Fitting a helical minibinder to a HIT domain-containing protein

The site on this HIT domain-containing protein poses a problem of mixed chemistry. A helix presents phenylalanine, methionine and leucine alongside threonines and an arginine, and the nearby loops carry charges of both signs. Covering nonpolar surface is generally favorable, but any polar group buried along with it loses water and needs a new partner.

The target sequence is: MSCLICERIQWIEKEKNPYFVAELDTGYAVIGDHQYFKGYSLFLCKEHKSELHMLRPTFKRTFLMEMSLVAEAVQKAFGAEKMNYELLGNGDSHMHWHLFPRKENDAPIKGPVWWVDREDMFAEEVKPAEDELEKLRDRLRAEIERLITAR

The starting minibinder, 68 residues long, is: MSEELKQFAEEIRQRLAKTKDPEYREVLEEILREYREYAASGESTPESDQELLHSLKIYLRMFMRFFQ

Structure prediction before any mutation:
Amino acid sequence: MSCLICERIQWIEKEKNPYFVAELDTGYAVIGDHQYFKGYSLFLCKEHKSELHMLRPTFKRTFLMEMSLVAEAVQKAFGAEKMNYELLGNGDSHMHWHLFPRKENDAPIKGPVWWVDREDMFAEEVKPAEDELEKLRDRLRAEIERLITAR
Amino acid sequence: MSEELKQFAEEIRQRLAKTKDPEYREVLEEILREYREYAASGESTPESDQELLHSLKIYLRMFMRFFQ
Repeated sequence: MSCLICERIQWIEKEKNPYFVAELDTGYAVIGDHQYFKGYSLFLCKEHKSELHMLRPTFKRTFLMEMSLVAEAVQKAFGAEKMNYELLGNGDSHMHWHLFPRKENDAPIKGPVWWVDREDMFAEEVKPAEDELEKLRDRLRAEIERLITAR
Repeated sequence: MSEELKQFAEEIRQRLAKTKDPEYREVLEEILREYREYAASGESTPESDQELLHSLKIYLRMFMRFFQ
């Protein structure tokens, strides 16, 4: 059975994933391929596990702390007033966090990410062009690196 | 169990004996707890030894990076 998240990780390891931002100890930060909420990013777990409770305790603690660091970087890089965090997996069960930077009036109805019309969320217009993707990657990478080196 | 894993656990015990910082003590105790549970499980293989060692080391590194 194929795993799309494992494939994306393999592409990072082969330097072929254009969405790749940074590697941490437990996962990979990447830019999301739909930018309805500008700065939408993911944190892909390095381990092929479907649930948090399947992780060794020390790996799990590190994974959660690193996810929180990436979320802080997303918030600072993209000026979010609020972060939304999703750990779902109904499509691909391999754990990956969705990190959405939110701002006032960023959607027609004030509410969670999944209240946005799917047609709008996945519209061609919200896919980042190559130059926009490069800017998103560079901004997030800089913030992640700054937070890692800050004590 | 691999010698590298045993030596890491001994290093953690030595650090625990020296520190008074309660947060650092808690991290070291968590590491030793997971090590002891693994040692008692009877499930040691070269692969699982390395997986555990890696997990314990990155947990300690996270603490040292972000809280020390």

The binder meets the site mainly through its third helix, with E30 and E34 reaching over from the second. In each round, a script mutates the best design so far, called the incumbent. All the structures and outcomes here are computed predictions, and none has been measured in a laboratory.

Round 1 changes L to P at position 52 and L to Y at position 56, and the variant ranks worse. In the incumbent, these third-helix leucines rest against the target's R56 and T58, respectively. The variant cannot be placed reliably on the target. Proline may disrupt the helix, or tyrosine may crowd the interface, but the pair cannot tell us which.

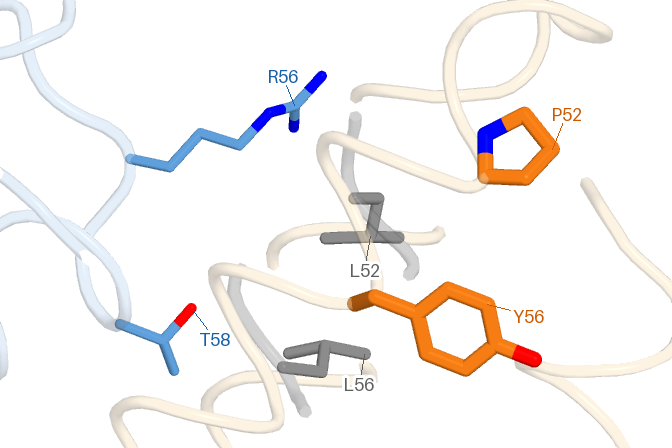
L to P at position 52 and L to Y at position 56, overlaid on the earlier pose, with old side chains gray, new ones orange and target R56 and T58 blue. Each close-up shows one of several predicted models, with close polar atoms joined by dashes; only those that persist from model to model count as bonds in the text.

Round 2 tries L to F at position 52, which the calculation strongly disfavors. Leucine's packing against target R56 gives way to an uncertain binding arrangement, perhaps because a rigid ring fits poorly beside the arginine.

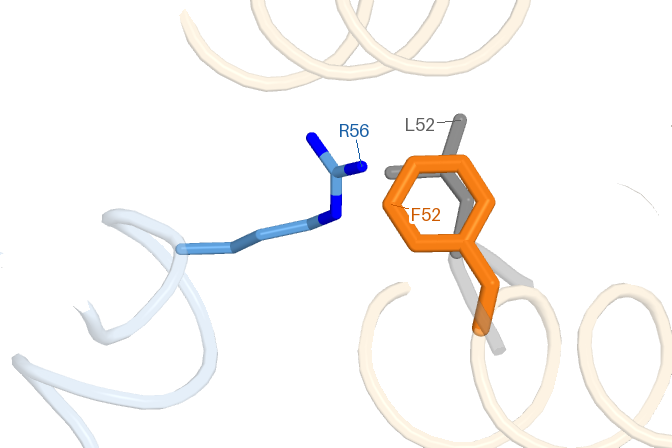
L to F at position 52, beside target R56.

Round 3 combines I to T at position 12 with S to N at position 48, and the design ranks far better. Position 12, in the binder's first helix, has no lasting target contact before or after, and position 48 only grazes target R56 either way. Elsewhere, binder E51 gains a salt bridge to that arginine. The effect may be indirect, since the mutated residues' own contacts do not explain it. Both mutations carry forward.

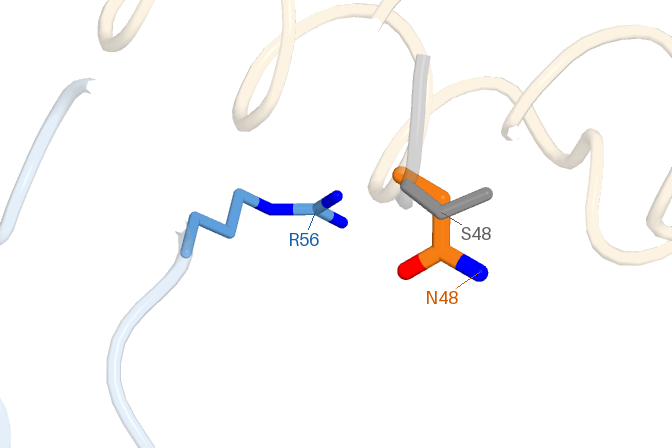
S to N at position 48, near target R56.

In round 4, Y to K at position 59 ranks far worse. The tyrosine lies against target T58 and R61 and hydrogen bonds to the latter, whereas the variant has no dependable pose. Lysine probably gives up the ring's packing surface while bringing positive charge close to an arginine.

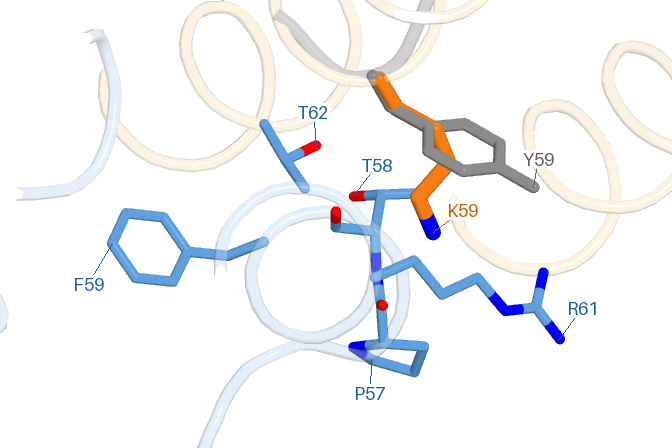
Y to K at position 59, overlaid on the earlier pose near target T58, R61 and T62.

Round 5 makes E to F at position 30, and the calculation strongly disfavors it. This second-helix glutamate packs against target R61 and forms a salt bridge with it. Phenylalanine cannot supply that charge, which may be why no convincing complex emerges.

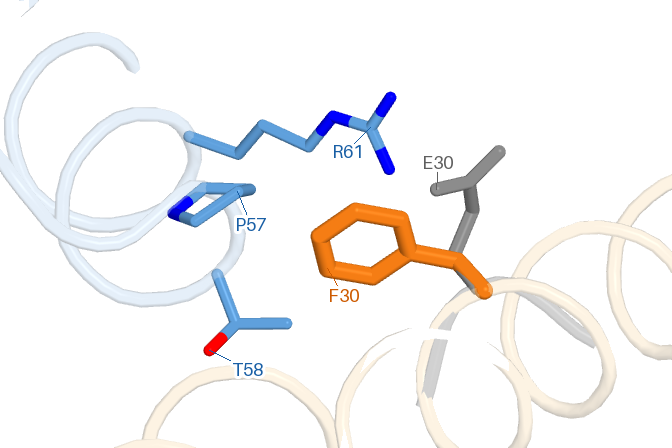
E to F at position 30, overlaid on the earlier pose near target P57, T58 and R61.

I to K at position 58, in round 6, ranks far worse. The isoleucine nestles among target D25, F59 and T62, and with lysine the binder's placement becomes unclear. Although lysine could in principle pair with the aspartate, partly burying its charge likely costs too much.

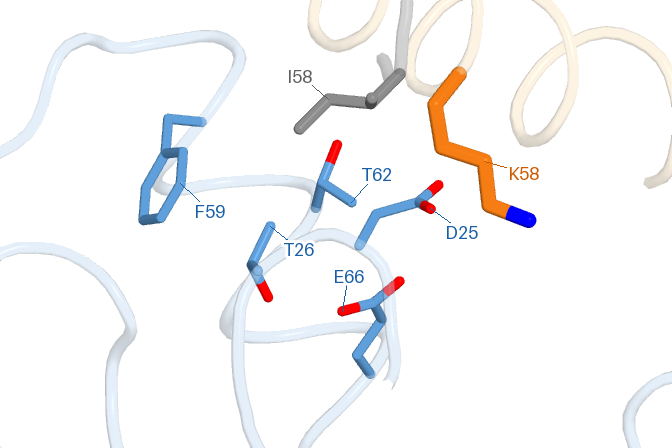
I to K at position 58, among target D25, F59 and T62.

Round 7 pairs I to A at position 58 with R to S at position 61 and is strongly disfavored. No clear pose results. Alanine is presumably too small to replace the isoleucine's packing, and serine cannot reproduce the salt bridge from binder R61 to target D25. Either loss could be responsible.

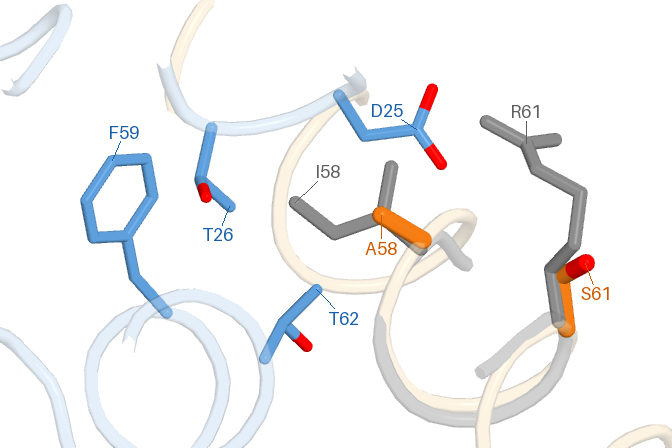
I to A at position 58 and R to S at position 61, with target D25, F59 and T62.

Round 8 brings E to L at position 34 and R to Q at position 65, which together rank far worse. Binder E34 sits against target P57 and T58, hydrogen bonding to the threonine's side chain and backbone, while binder R65 leans on target I148 and R151. The variant's docking is uncertain. Leucine's side chain cannot accept hydrogen bonds, a plausible cause, though the glutamine may contribute too.

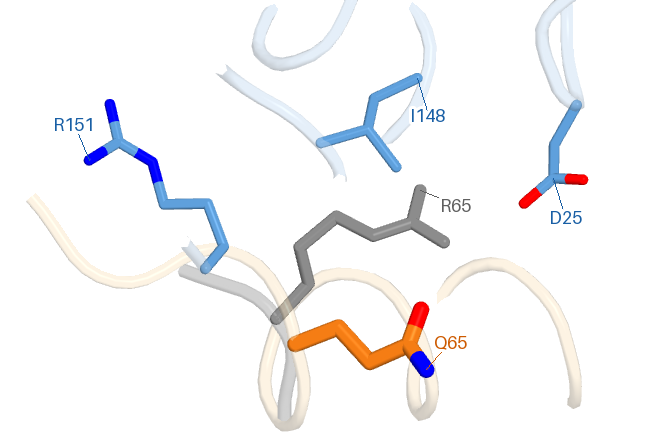
R to Q at position 65, overlaid on the earlier pose near target D25, I148 and R151.

Round 9 tries E to D at position 30, and the calculation favors it. The glutamate's packing and salt bridge with target R61 shrink to a glancing contact, so the contacts do not account for the gain. Unlike phenylalanine, however, aspartate keeps a negative charge near the arginine, which may be why it is tolerated. This design becomes the incumbent.

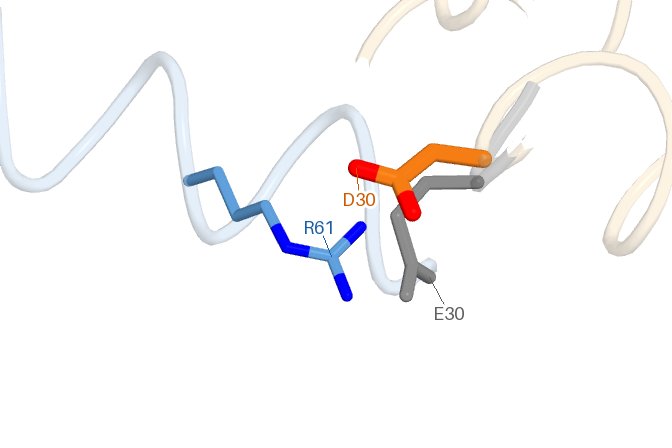
E to D at position 30, beside target R61.

With T to A at position 19 and H to K at position 54, round 10 ranks worse. Position 19 lies in a binder loop and makes no persistent target contact in either form. The third-helix histidine brushes target D25, and lysine loses even that despite its complementary charge. The cost could come from either site.

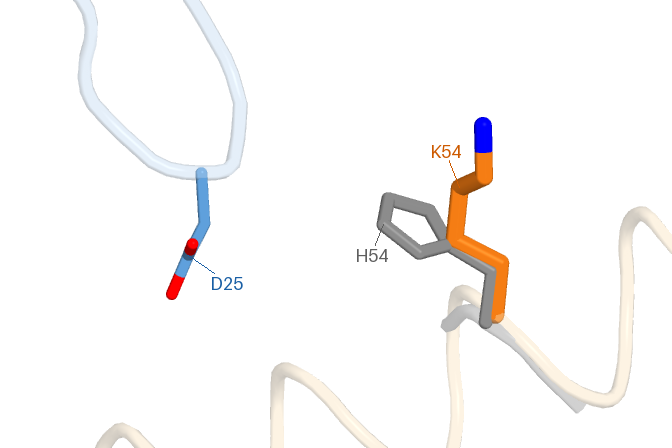
H to K at position 54, near target D25.

Round 11 changes E to G at position 51 and M to I at position 62, a combination the calculation strongly disfavors. In the incumbent, E51 pairs with target R56, and M62 lies across target T62 and M65. The variant has no well-defined placement. Glycine removes a charge and may loosen the helix, while branched isoleucine may not fit where flexible methionine does.

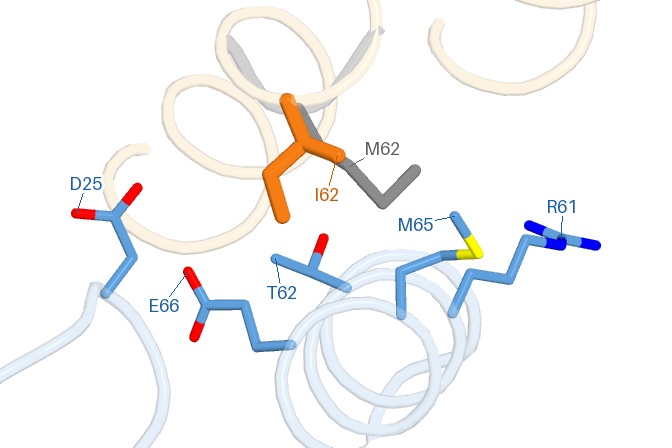
M to I at position 62, overlaid on the earlier pose near target R61, T62 and M65.

Round 12 returns to L to F at position 52, and it ranks far worse than the current incumbent. Once again, replacing the leucine beside target R56 leaves the complex unresolved. The mutations adopted since round 2 have apparently made no room for the ring.

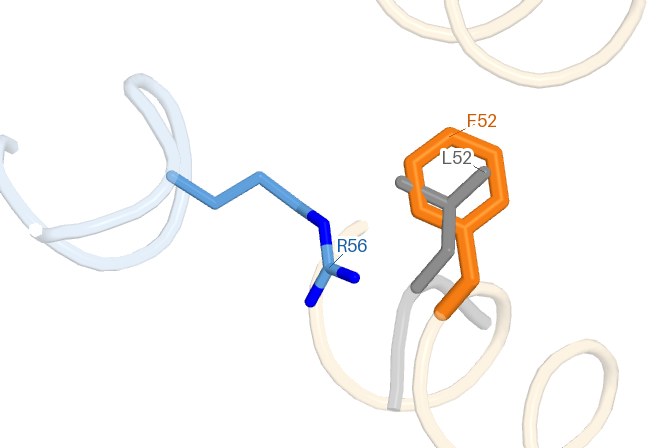
L to F at position 52, shown with target R56.

In round 13, E to M at position 51 is strongly disfavored. The salt bridge to target R56 disappears, and methionine only skims target E47. Binder S55, one helical turn away, also loses its hydrogen bonds to target T58 and the backbone of F59. This suggests that one substitution can shift how a stretch of helix sits.

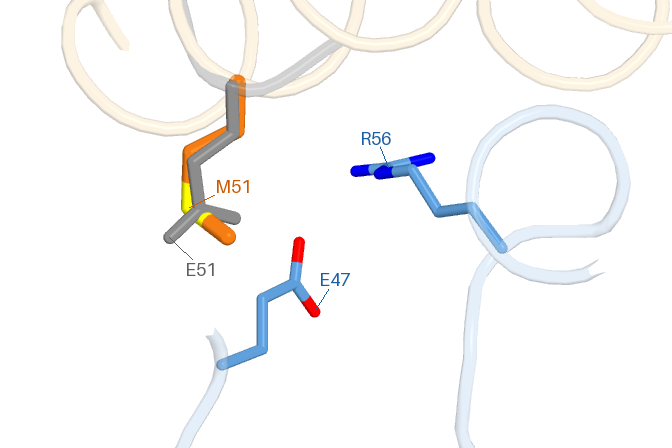
E to M at position 51, with target E47 and R56.

Round 14 makes M to R at position 62 and ranks far worse. Methionine covers target T62 and M65, while the arginine variant yields no trustworthy pose. A positive charge probably suits neither this largely nonpolar patch nor the neighboring target R61.

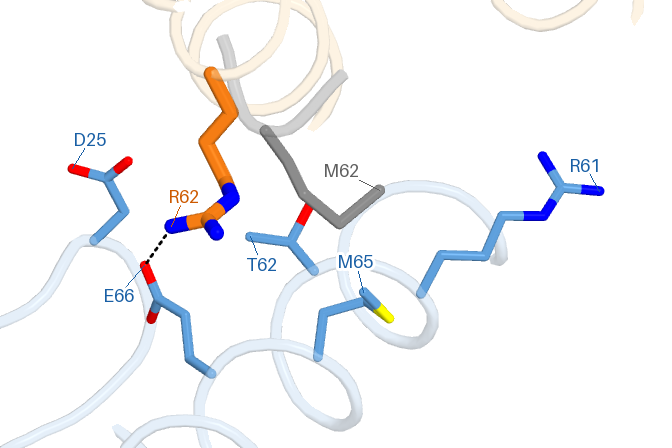
M to R at position 62, near target R61, T62 and M65.

H to Y at position 54, in round 15, ranks better. Where histidine hardly reaches target D25, tyrosine packs against it and hydrogen bonds to its backbone and to target K46. The longer ring and its hydroxyl appear to engage these loops in a way lysine does not. Binder M62 also gains packing against target R61, while salt bridges from binder E51 to target R56 and binder R65 to target D25 are lost. The tyrosine joins the incumbent.

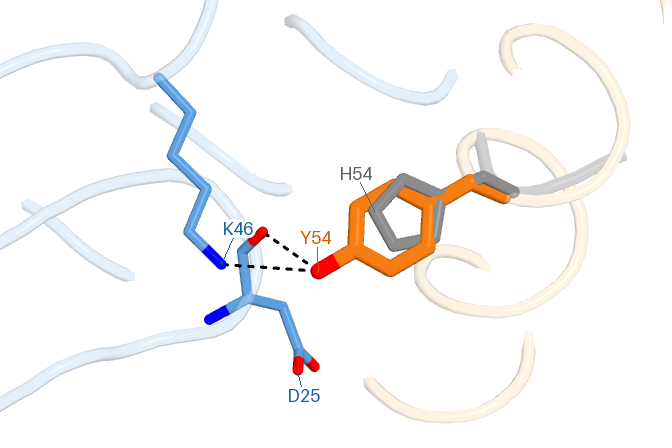
H to Y at position 54, with target D25 and K46.

Round 16 combines Y to G at position 54 with Y to T at position 59, and the calculation strongly disfavors the result. One ring had engaged target D25 and K46, the other target T58 and R61. Without them the pose is uncertain, plausibly because the small replacements cannot span those gaps.

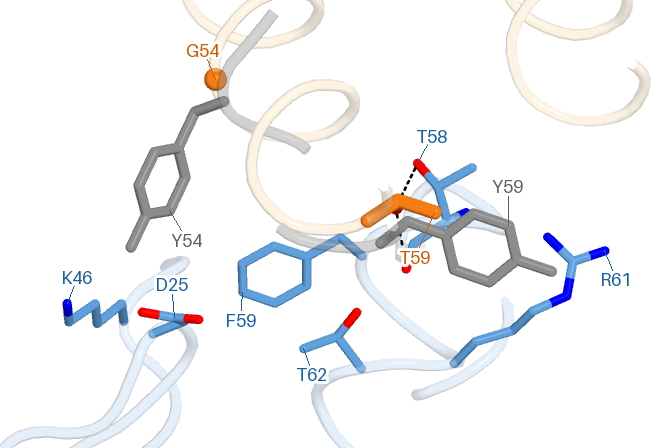
Y to G at position 54 and Y to T at position 59, with target D25, K46, T58 and R61.

Round 17 tries L to K at position 52 with S to D at position 55, and it ranks far worse. The binder finds no reliable seat. Lysine would put positive charge where leucine meets target R56. Aspartate is larger than serine, charged and normally unable to donate a hydrogen bond, so it may upset the close fit at target T58 and F59.

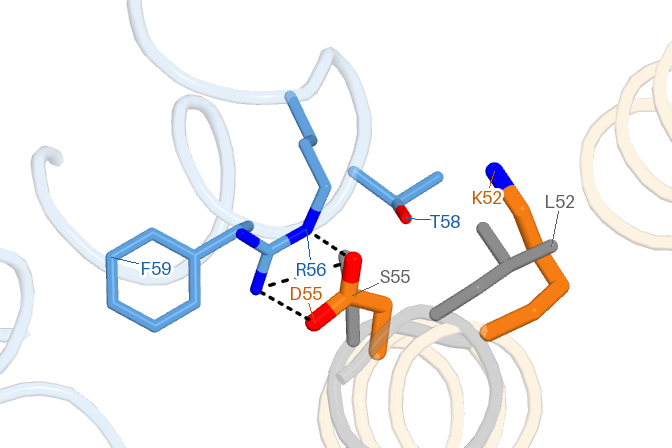
L to K at position 52 and S to D at position 55, beside target R56, T58 and F59.

In round 18, S to D at position 55 and I to K at position 58 are strongly disfavored. The serine's hydrogen bonds and the isoleucine's packing, both involving target F59, give way to an ill-defined complex. This lysine was already very costly alone, so the result says little about the aspartate.

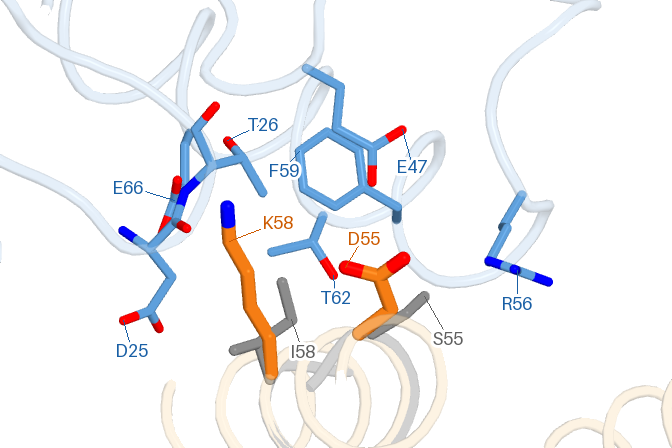
S to D at position 55 and I to K at position 58, overlaid on the earlier pose near target D25, R56, F59 and T62.

Round 19 changes I to V at position 58 and F to A at position 66, and the design ranks far worse. Valine keeps contact with target D25 and T62 but no longer reaches F59. The phenylalanine had covered target M65, L69 and R151, whereas alanine merely brushes R151. Binder M62 also comes away from target R61, and binder F67 from target M65. Binder E51 regains its salt bridge and packs against target R56, but approaches the like-charged target E47. Lost packing probably outweighs the recovered charge pair.

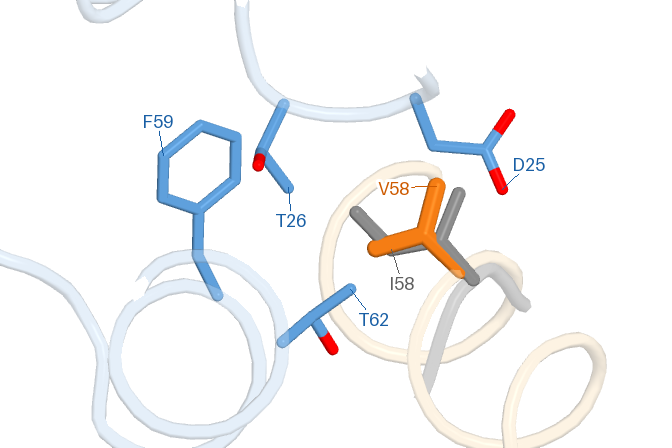
I to V at position 58, among target D25, F59 and T62.

The best design overall comes from round 15 and ranks far better than the start, with a confidently predicted interface. It carries I to T at position 12, E to D at position 30, S to N at position 48 and H to Y at position 54.

Its sequence is: MSEELKQFAEETRQRLAKTKDPEYREVLEDILREYREYAASGESTPENDQELLYSLKIYLRMFMRFFQ

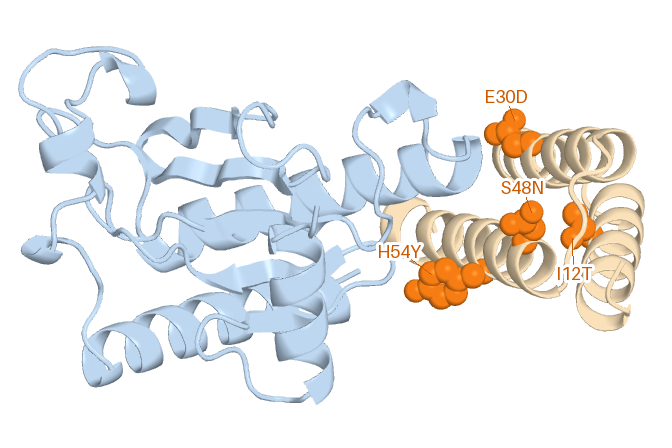
The final complex, with the target pale blue, the binder pale orange and side chains that differ from the start as orange spheres.

Against this target, the predictions favor a helix with a well-filled, largely nonpolar face. Binder L52 offers an aliphatic surface to target R56, I58 reaches target F59, Y59 lays a ring against target T58 and R61, and M62, F66 and F67 cover the patch around target M65 and L69.

Around that face, they favor polar groups with the reach to meet a partner. Binder Y54 engages target D25 and K46, while the small hydroxyl of S55 and the carboxylate of E34 bond to target T58. Binder R61 pairs with target D25, and D30 forms a salt bridge with target R61 in the final model. Glutamate is preferred to methionine at position 51, although its salt bridge comes and goes. The evidence for binder E34, S55, R61 and F66 is less direct because they changed only alongside other residues, and F67 never changed.

The predictions argue against positive charge at binder positions 58, 59 and 62, against phenylalanine at 30 or 52, and, less decisively, against helix breakers or smaller side chains along the packing face.